# Minibinder mutations against a Bombus tRNA methyltransferase-like protein

An exposed leucine, set beside a serine in a helix, marked the site studied on the tRNA (guanine(37)-N1)-methyltransferase-like protein from Bombus. The sequence used may represent one domain of that protein. All structures and binding outcomes described here were computed, and none was measured in the laboratory.

Target sequence: MSSLLVPLESVRGMKCLDRTAFTTTVELPFLKTRGVALSKIIPIVKKYLFKVRNFKPVQSADNETIIYLDPKLIKTIEEFVESEKNQLLGMYEQFGTTKITLKYDNWQSYQILRSILPEEIEVPTSYSVVGHILHLNLRDAHLPYKALIGQVYLDMVPNAIKILLQQ

Starting minibinder, 77 residues: GEEDEEGLSPEEKEILKDLQKELGKGYGSSAKKVKKLFKKAKKSPDAKVLVKVLENLNKAAEKDPDFREILIELLLQ

This is the structural model for those sequences.
């Protein structure tokens, strides 16, 4: 998980979930390649991929492939290890940077709640799913954020359609 | 078993034969089986079969965007 999405001070203290407040633009390095076998280039750069929820770091169309990298790991072609630079010779048409827009669905529940909750309040992380009901235990400090916490978990946990908030 | 001129055991040759058959069927019926055959090839101690599996998948991915997505998924595992 890339740390580029932690935490947003602009949403601190939010009581009513505004999903659009989590829209952000990031600059990512990328490799563009054409006509090179994916099985040859992907293994070389796999450990540098930009890994964010609901984001495909390798996107391929019309015999062109764009590979998005994590700027905390690689910002320029010179930062690859010497053996990797040698392997990449002739394998890409372009190394560059581009802006991409990340939205609410690109965040993990922990990242959302850590941004909203005051620093002194722990993010509630213990839950279980029984059937399609998500069970989450809350402390008194969470109660002003109860509805928002419930909405975030319902958005983010697969197969949950209802939430039971317990104390 | 005895290896052929390509250095593949009979079991490894069967993986390739089954893969080529599945790639000819099209995406909708093949995706699950192709993923299983890739996993079998990864378990082989002989890297030669995995290289040949990847060659077949690369060729299919050039022609079919659905197999291209499968190949990307498998490479990122």

In the starting design, helix 3 placed Leu54 against target Ser39, while Asn58 touched target Ala37 and hydrogen-bonded to target Ser39. From helix 4, Arg68, Leu71, Ile72 and Leu75 gathered around target Leu38, and Ile72 and Leu76 reached target Val58 on a strand.

Each trial mutated the best design so far, called the reference. Residues belong to the binder unless marked as the target's.

Trial 1. The variant carried asparagine in place of Lys39, phenylalanine in place of Leu50 and phenylalanine in place of Leu71. Only Leu71 had made steady contact, with target Leu38. Relative to the starting design, the mutations strengthened the predicted association, and the variant became the reference. Phe71 lay against both target Leu38 and Ser39. Asn58 and Arg68 gained hydrogen bonds to the backbone of target Ser39 and Ser60, respectively, and Leu76 reached target Leu49, while Leu75 lost its backbone hydrogen bond to target Lys46. The broader ring may have covered the target helix better, although its effect was not isolated.

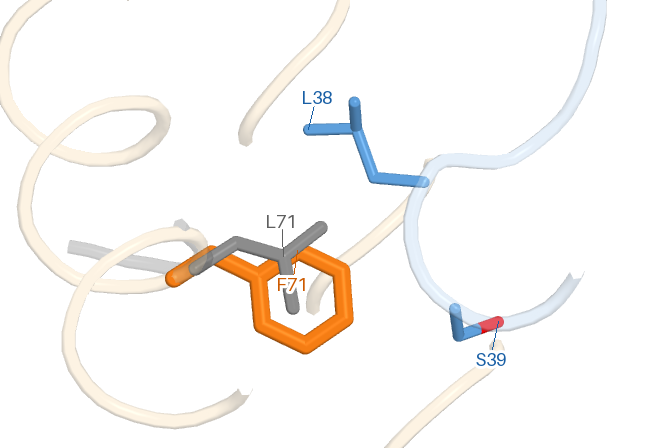
Phenylalanine in place of Leu71 beside target Leu38 and Ser39, with the old side chain gray, the new one orange and target residues blue. Each close-up shows one of several predicted models, with close polar atoms joined by dashes; some don't hold up in repeat predictions, and the text doesn't count them.

Trial 2. Alanine was put in place of Leu54, serine in place of Arg68 and tyrosine in place of Ile72. Leu54 had touched target Ser39, Arg68 target Ser60, and Ile72 target Leu38 and Val58. With these mutations, the binder was predicted to underperform the reference by a wide margin. No reliable binding position emerged. Shortening two side chains may have removed support, and tyrosine may have crowded the space that isoleucine had filled.

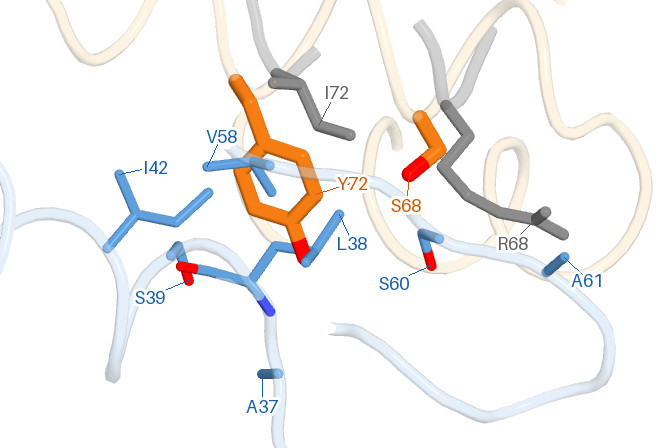
Tyrosine in place of Ile72 and serine in place of Arg68, laid onto the reference pose near target Leu38, Val58 and Ser60.

Trial 3. The mutations were tyrosine in place of Phe71, methionine in place of Ile72 and leucine in place of Gln77. Phe71 and Ile72 had shared target Leu38, and the terminal Gln77 had made a backbone hydrogen bond to target Lys46. The variant seemed, in prediction, to bind far less strongly than the reference. Its placement was uncertain. An added hydroxyl or a more flexible side chain might have disturbed the nonpolar packing.

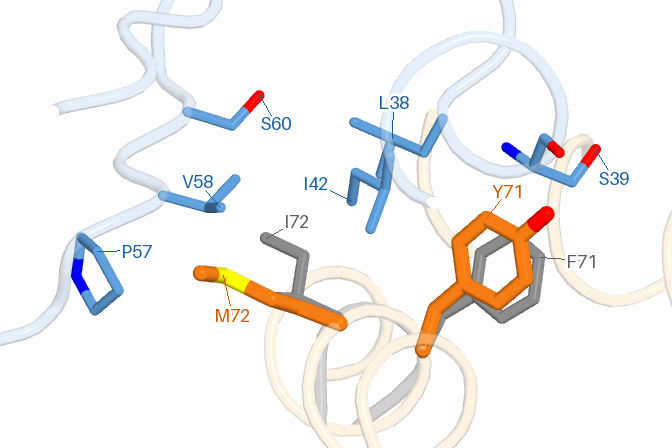
Methionine in place of Ile72 and tyrosine in place of Phe71, overlaid on the reference pose near target Leu38, Ser39 and Val58.

Trial 4. This variant had valine in place of Leu54, isoleucine in place of Ala61, threonine in place of Arg68 and tyrosine in place of Gln77. The original residues had, in order, touched target Ser39, grazed target Leu38, and hydrogen-bonded to target Ser60 and Lys46. Following the mutations, predicted binding was much weaker. The binder could not be placed reliably. Three of the new side chains branch at the beta carbon, which may have suited their helices poorly.

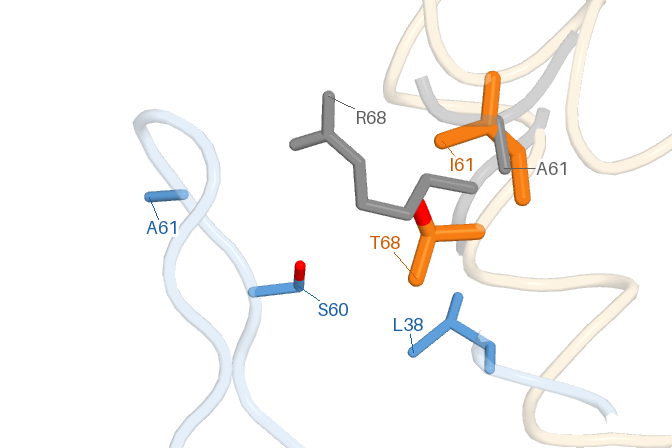
Threonine in place of Arg68 and isoleucine in place of Ala61, shown on the reference pose with target Leu38, Ser60 and Ala61.

Trial 5. Phenylalanine went in place of Leu54, methionine in place of Phe71, histidine in place of Leu76 and glutamate in place of Gln77. Leu54 and Phe71 had shared target Ser39, Leu76 had met target Leu49 and Val58, and Gln77 had bonded to target Lys46. Relative to the reference, the mutations greatly weakened the computed association. No dependable contacts could be read. Polar histidine was plausibly a poor partner for two nonpolar target residues, though any of the mutations could have contributed.

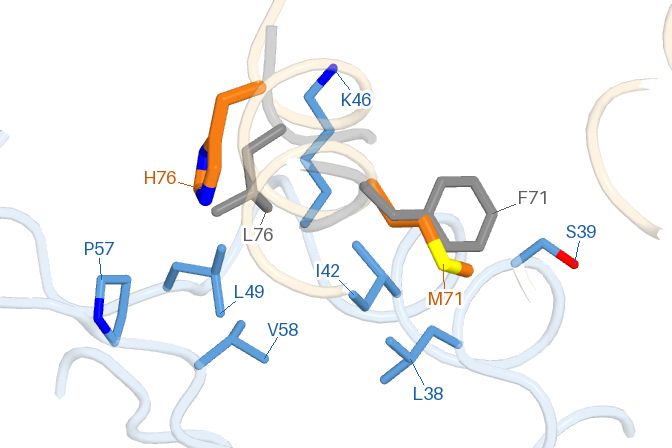
Histidine in place of Leu76 and methionine in place of Phe71, laid onto the reference pose near target Leu38, Leu49 and Val58.

Trial 6. The variant combined leucine in place of Asn58, lysine in place of Glu69 and valine in place of Ile72. Asn58 had hydrogen-bonded to target Ser39, Glu69 had formed a salt bridge with target Lys56, and Ile72 had touched target Leu38 and Val58. With these mutations, the binder fell far short of the reference in predicted binding. Its position was unresolved. Leucine cannot make side-chain hydrogen bonds and lysine reverses the charge facing target Lys56, so both polar links were probably lost.

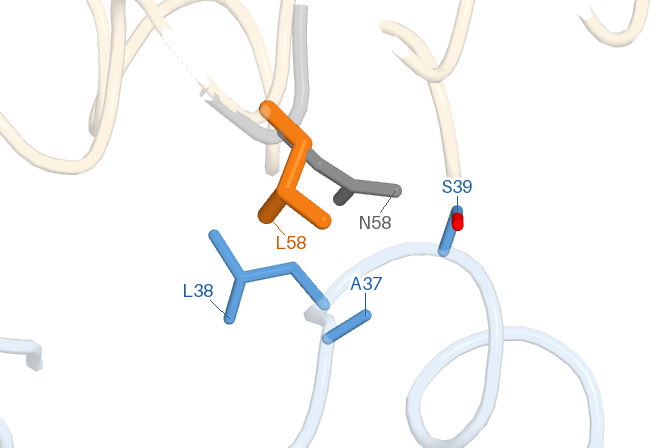
Leucine in place of Asn58, overlaid on the reference pose beside target Ala37, Leu38 and Ser39.

Trial 7. Leucine in place of Asn58 was paired with tryptophan in place of Leu76. Asn58 had engaged target Ala37 and Ser39, and Leu76 target Leu49 and Val58. As modelled, the variant appeared to bind much less strongly than the reference. No clear arrangement was found. Lost hydrogen bonds were again a possible cause, but could not be separated from tryptophan's bulk.

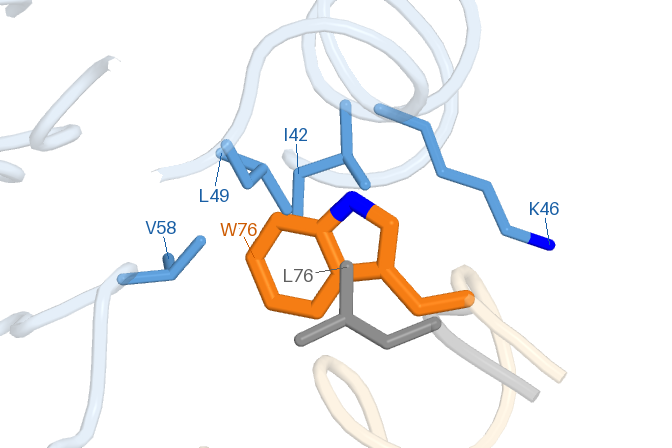
Tryptophan in place of Leu76, shown on the reference pose with target Ile42, Lys46, Leu49 and Val58.

Trial 8. Helix 3 received leucine in place of Val49 and aspartate in place of Asn58. Val49 had made no steady contact, whereas Asn58 had bonded to the side chain and backbone of target Ser39. Following the mutations, the binder was predicted to bind more strongly and became the reference. Asp58 kept those bonds and added one to the backbone of target Leu38. Leu75 regained its backbone bond to target Lys46, while Arg68 lost its bond to target Ser60. Backbone NH groups at the start of a helix often welcome a carboxylate, a likely explanation here, although Leu49 was not tested separately.

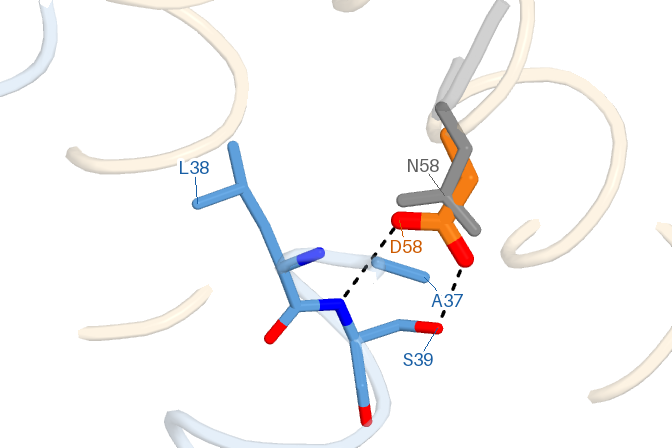
Aspartate in place of Asn58 beside target Ala37, Leu38 and Ser39.

Trial 9. Serine was put in place of Asp58, threonine in place of Arg68 and phenylalanine in place of Leu75. Asp58 had bonded to target Leu38 and Ser39, Arg68 had touched target Ser60, and Leu75 had rested on target Leu38, Ser39 and Ile42. Relative to the reference, the mutations sharply weakened the predicted association. The interface was left undefined. Serine may have been too short to replace aspartate, and phenylalanine too large against the target helix.

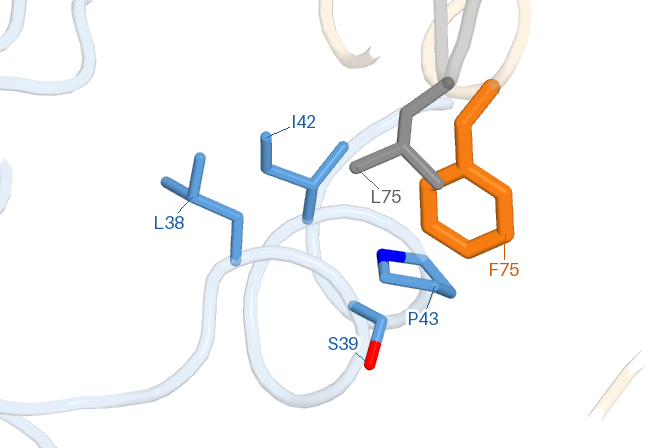
Phenylalanine in place of Leu75, laid onto the reference pose near target Leu38, Ser39 and Ile42.

Trial 10. The variant carried histidine in place of Leu54, tyrosine in place of Arg68 and threonine in place of Ile72. Leu54 had met target Ser39, Arg68 target Ser60, and Ile72 target Leu38 and Val58. With these mutations, the binder was computed to perform far below the reference. It had no trustworthy pose. One possible cost was placing threonine's hydroxyl between nonpolar target residues.

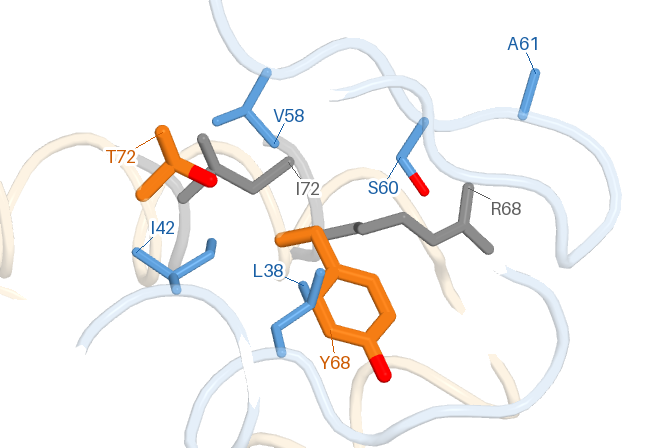
Tyrosine in place of Arg68 and threonine in place of Ile72, overlaid on the reference pose near target Leu38, Val58 and Ser60.

Trial 11. Helix 4 received proline in place of Ile72 and methionine in place of Leu75. Both original residues had touched target Leu38, with Ile72 also reaching target Val58 and Leu75 target Ser39 and Ile42. The prediction suggested that the variant bound far less strongly than the reference. Its contacts could not be assigned. Proline lacks a backbone NH and probably distorted the helix carrying most of the interface.

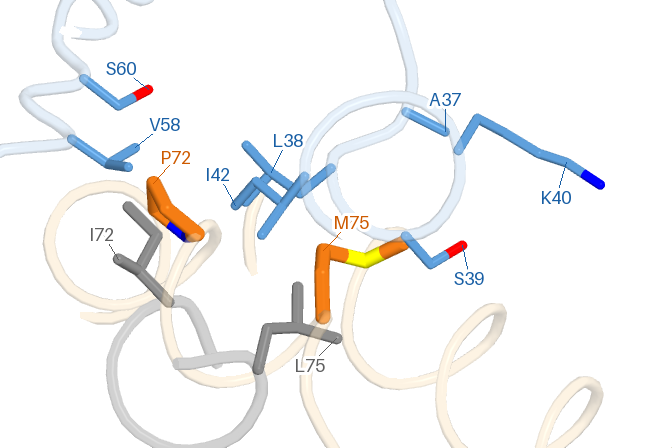
Methionine in place of Leu75 and proline in place of Ile72, shown on the reference pose with target Leu38, Ile42 and Val58.

Trial 12. The mutations were methionine in place of Leu54, glutamate in place of Asp58 and valine in place of Ile72. Leu54 and Asp58 had engaged target Ser39, and Ile72 had spanned target Leu38 and Val58. Following the mutations, modelled binding was much weaker. Glu58 preserved aspartate's hydrogen bonds, but Met54 only brushed target Ser39, and Val72 kept target Val58 while losing target Leu38. Reduced packing was a likely cause, though glutamate's extra flexibility may also have mattered.

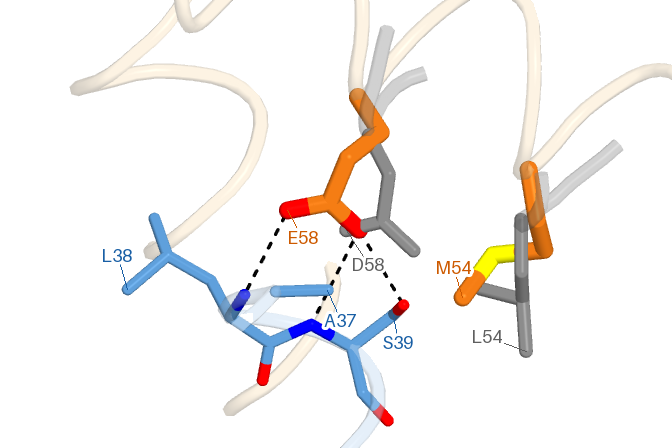
Glutamate in place of Asp58 and methionine in place of Leu54 beside target Ala37, Leu38 and Ser39.

Trial 13. The variant had arginine in place of Gln20 in helix 1, proline in place of Tyr27 and lysine in place of Gly28 in helix 2, and serine in place of Ala47 in a loop. None of these positions had steadily touched the target. Relative to the reference, the mutations strengthened the predicted association, and all were carried forward. The new residues made no steady contact either, so the interface did not explain the gain. An effect on the binder's fold or charge was possible.

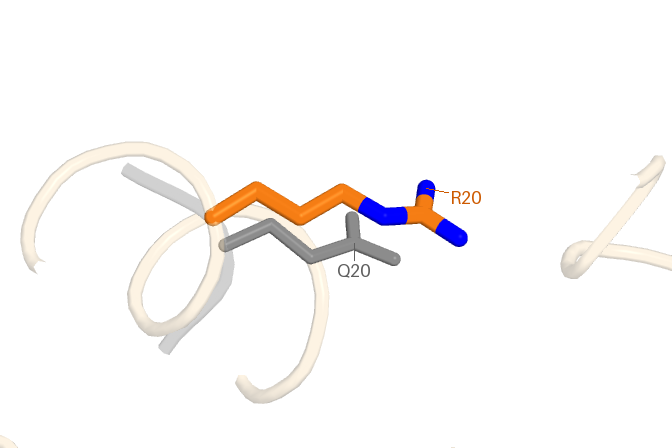
Arginine in place of Gln20, with no target residue near enough to be drawn.

Trial 14. Isoleucine went in place of Leu54, glutamate in place of Asp58, glutamine in place of Glu69 and arginine in place of Phe71. Glu69 had paired with target Lys56, and the others had contacted target Ser39, with Asp58 and Phe71 also engaging target Leu38. With these mutations, the binder was expected to underperform the reference greatly. Its placement was unreliable. Putting a charge against target Leu38 and removing the salt bridge may both have been costly.

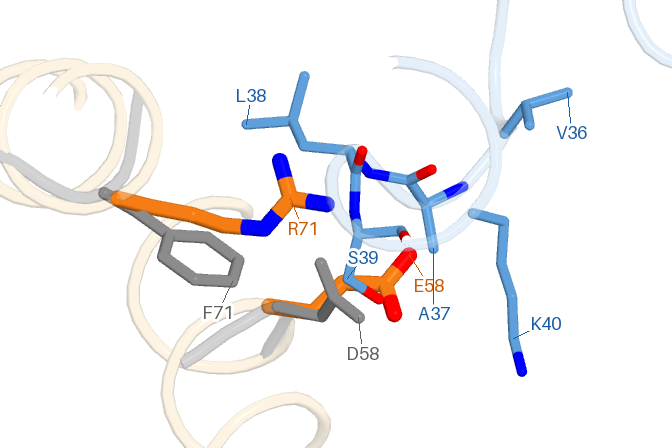
Glutamate in place of Asp58 and arginine in place of Phe71, laid onto the reference pose near target Ala37, Leu38 and Ser39.

Trial 15. The variant combined proline in place of Arg68, phenylalanine in place of Leu75, methionine in place of Leu76 and leucine in place of Gln77. Their former partners included target Ser60, Ile42, Leu49 and Lys46, respectively. By computation, the variant seemed to bind far less strongly than the reference. No well-defined complex resulted. Proline may have unsettled helix 4, and phenylalanine may have crowded the target helix, as suspected in trial 9.

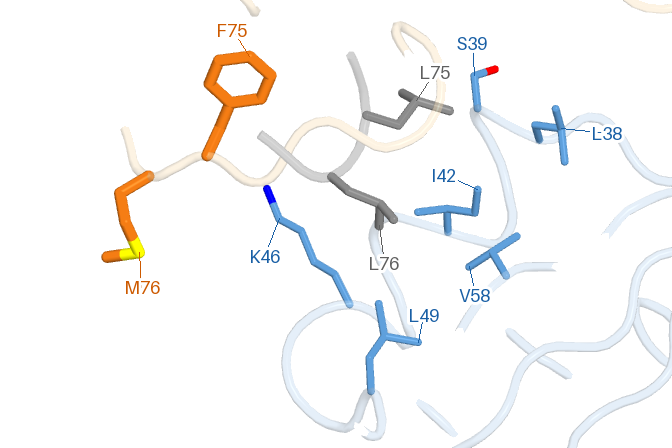
Phenylalanine in place of Leu75 and methionine in place of Leu76, overlaid on the reference pose near target Leu38, Ile42, Leu49 and Val58.

Trial 16. Methionine was put in place of Leu54, serine in place of Asp58, glutamine in place of Glu69 and arginine in place of Gln77. Leu54 and Asp58 had engaged target Ser39, Glu69 target Lys56, and Gln77 target Lys46. Following the mutations, the binder was predicted to bind far more weakly. Ser58 and Gln69 made no steady contact and Met54 merely grazed target Ser39, although Arg77 kept the backbone bond. Phe71 lost target Leu38, Leu75 its bond to target Lys46, and Leu76 target Leu49. New contacts, from Glu62 to target Val36 and from Arg68 to target Leu38 and Asp62, apparently did not compensate.

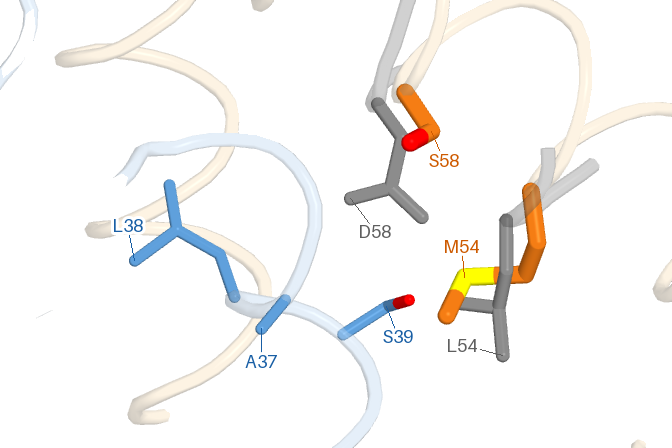
Serine in place of Asp58 and methionine in place of Leu54 beside target Ala37, Leu38 and Ser39.

Trial 17. The mutations were tyrosine in place of Arg68, leucine in place of Ile72 and aspartate in place of Leu76. Arg68 had touched target Ser60, while Ile72 and Leu76 had shared target Val58. Relative to the reference, the mutations greatly weakened the modelled association. The binder's position remained uncertain. A carboxylate facing target Leu49 and Val58 was a plausible cause, though it was not isolated.

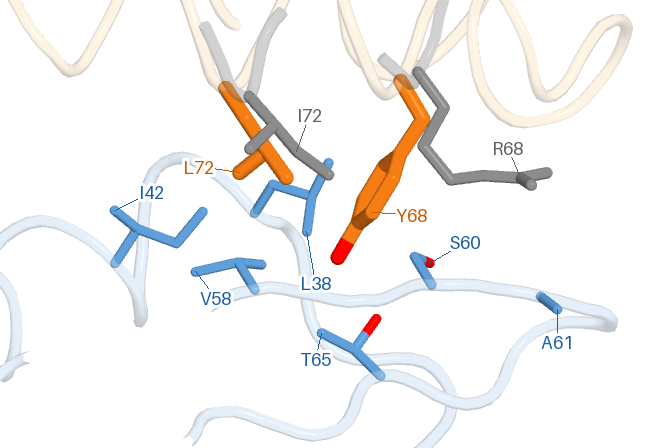
Tyrosine in place of Arg68 and leucine in place of Ile72, shown on the reference pose with target Leu38, Val58 and Ser60.

The best design overall came from trial 13. It carried Asn39, Phe50 and Phe71 from trial 1, Leu49 and Asp58 from trial 8, and Arg20, Pro27, Lys28 and Ser47 from trial 13. Its predicted binding was far better than that of the starting design, and its interface was modelled with confidence.

Final sequence: GEEDEEGLSPEEKEILKDLRKELGKGPKSSAKKVKKLFNKAKKSPDSKLFVKVLENLDKAAEKDPDFREIFIELLLQ

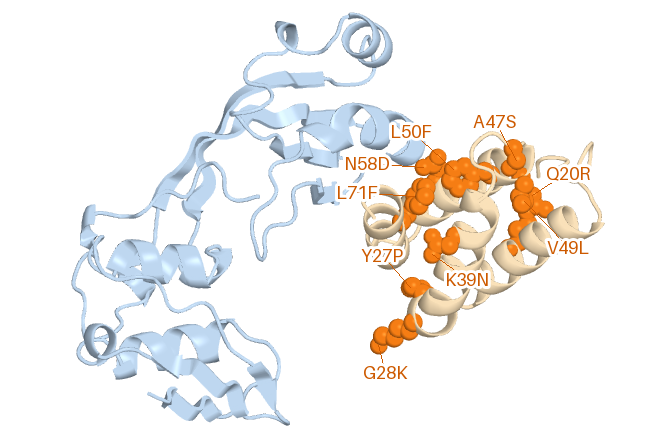
The whole final complex, with the target pale blue, the binder pale orange and side chains that differ from the start as orange spheres.

The predictions favored a binder that combined close nonpolar packing with a short hydrogen-bond acceptor. On helix 4, aromatic Phe71 and aliphatic Ile72 and Leu75 surrounded target Leu38, while Leu76 covered target Leu49 and Val58. On helix 3, Asp58 bonded to the backbone of target Leu38 and Ser39 and to that serine's side chain, with Leu54 packed alongside. At the edges, Arg68 lay against target Ser60, acidic Glu69 paired with target Lys56, and residues 75 and 77 made backbone hydrogen bonds to target Lys46. Mutations away from the interface also improved the prediction, for reasons the contacts did not show.

The predictions disfavored variants with polar or charged residues at binder positions 71, 72 or 76, larger rings at 72, 75 or 76, proline in helix 4, or leucine, serine or glutamate at 58. Every variant that replaced Leu54, Arg68, Glu69 or Ile72 also fared much worse, even when the replacement was conservative. Because mutations always came in groups, these preferences for individual positions remained inferences.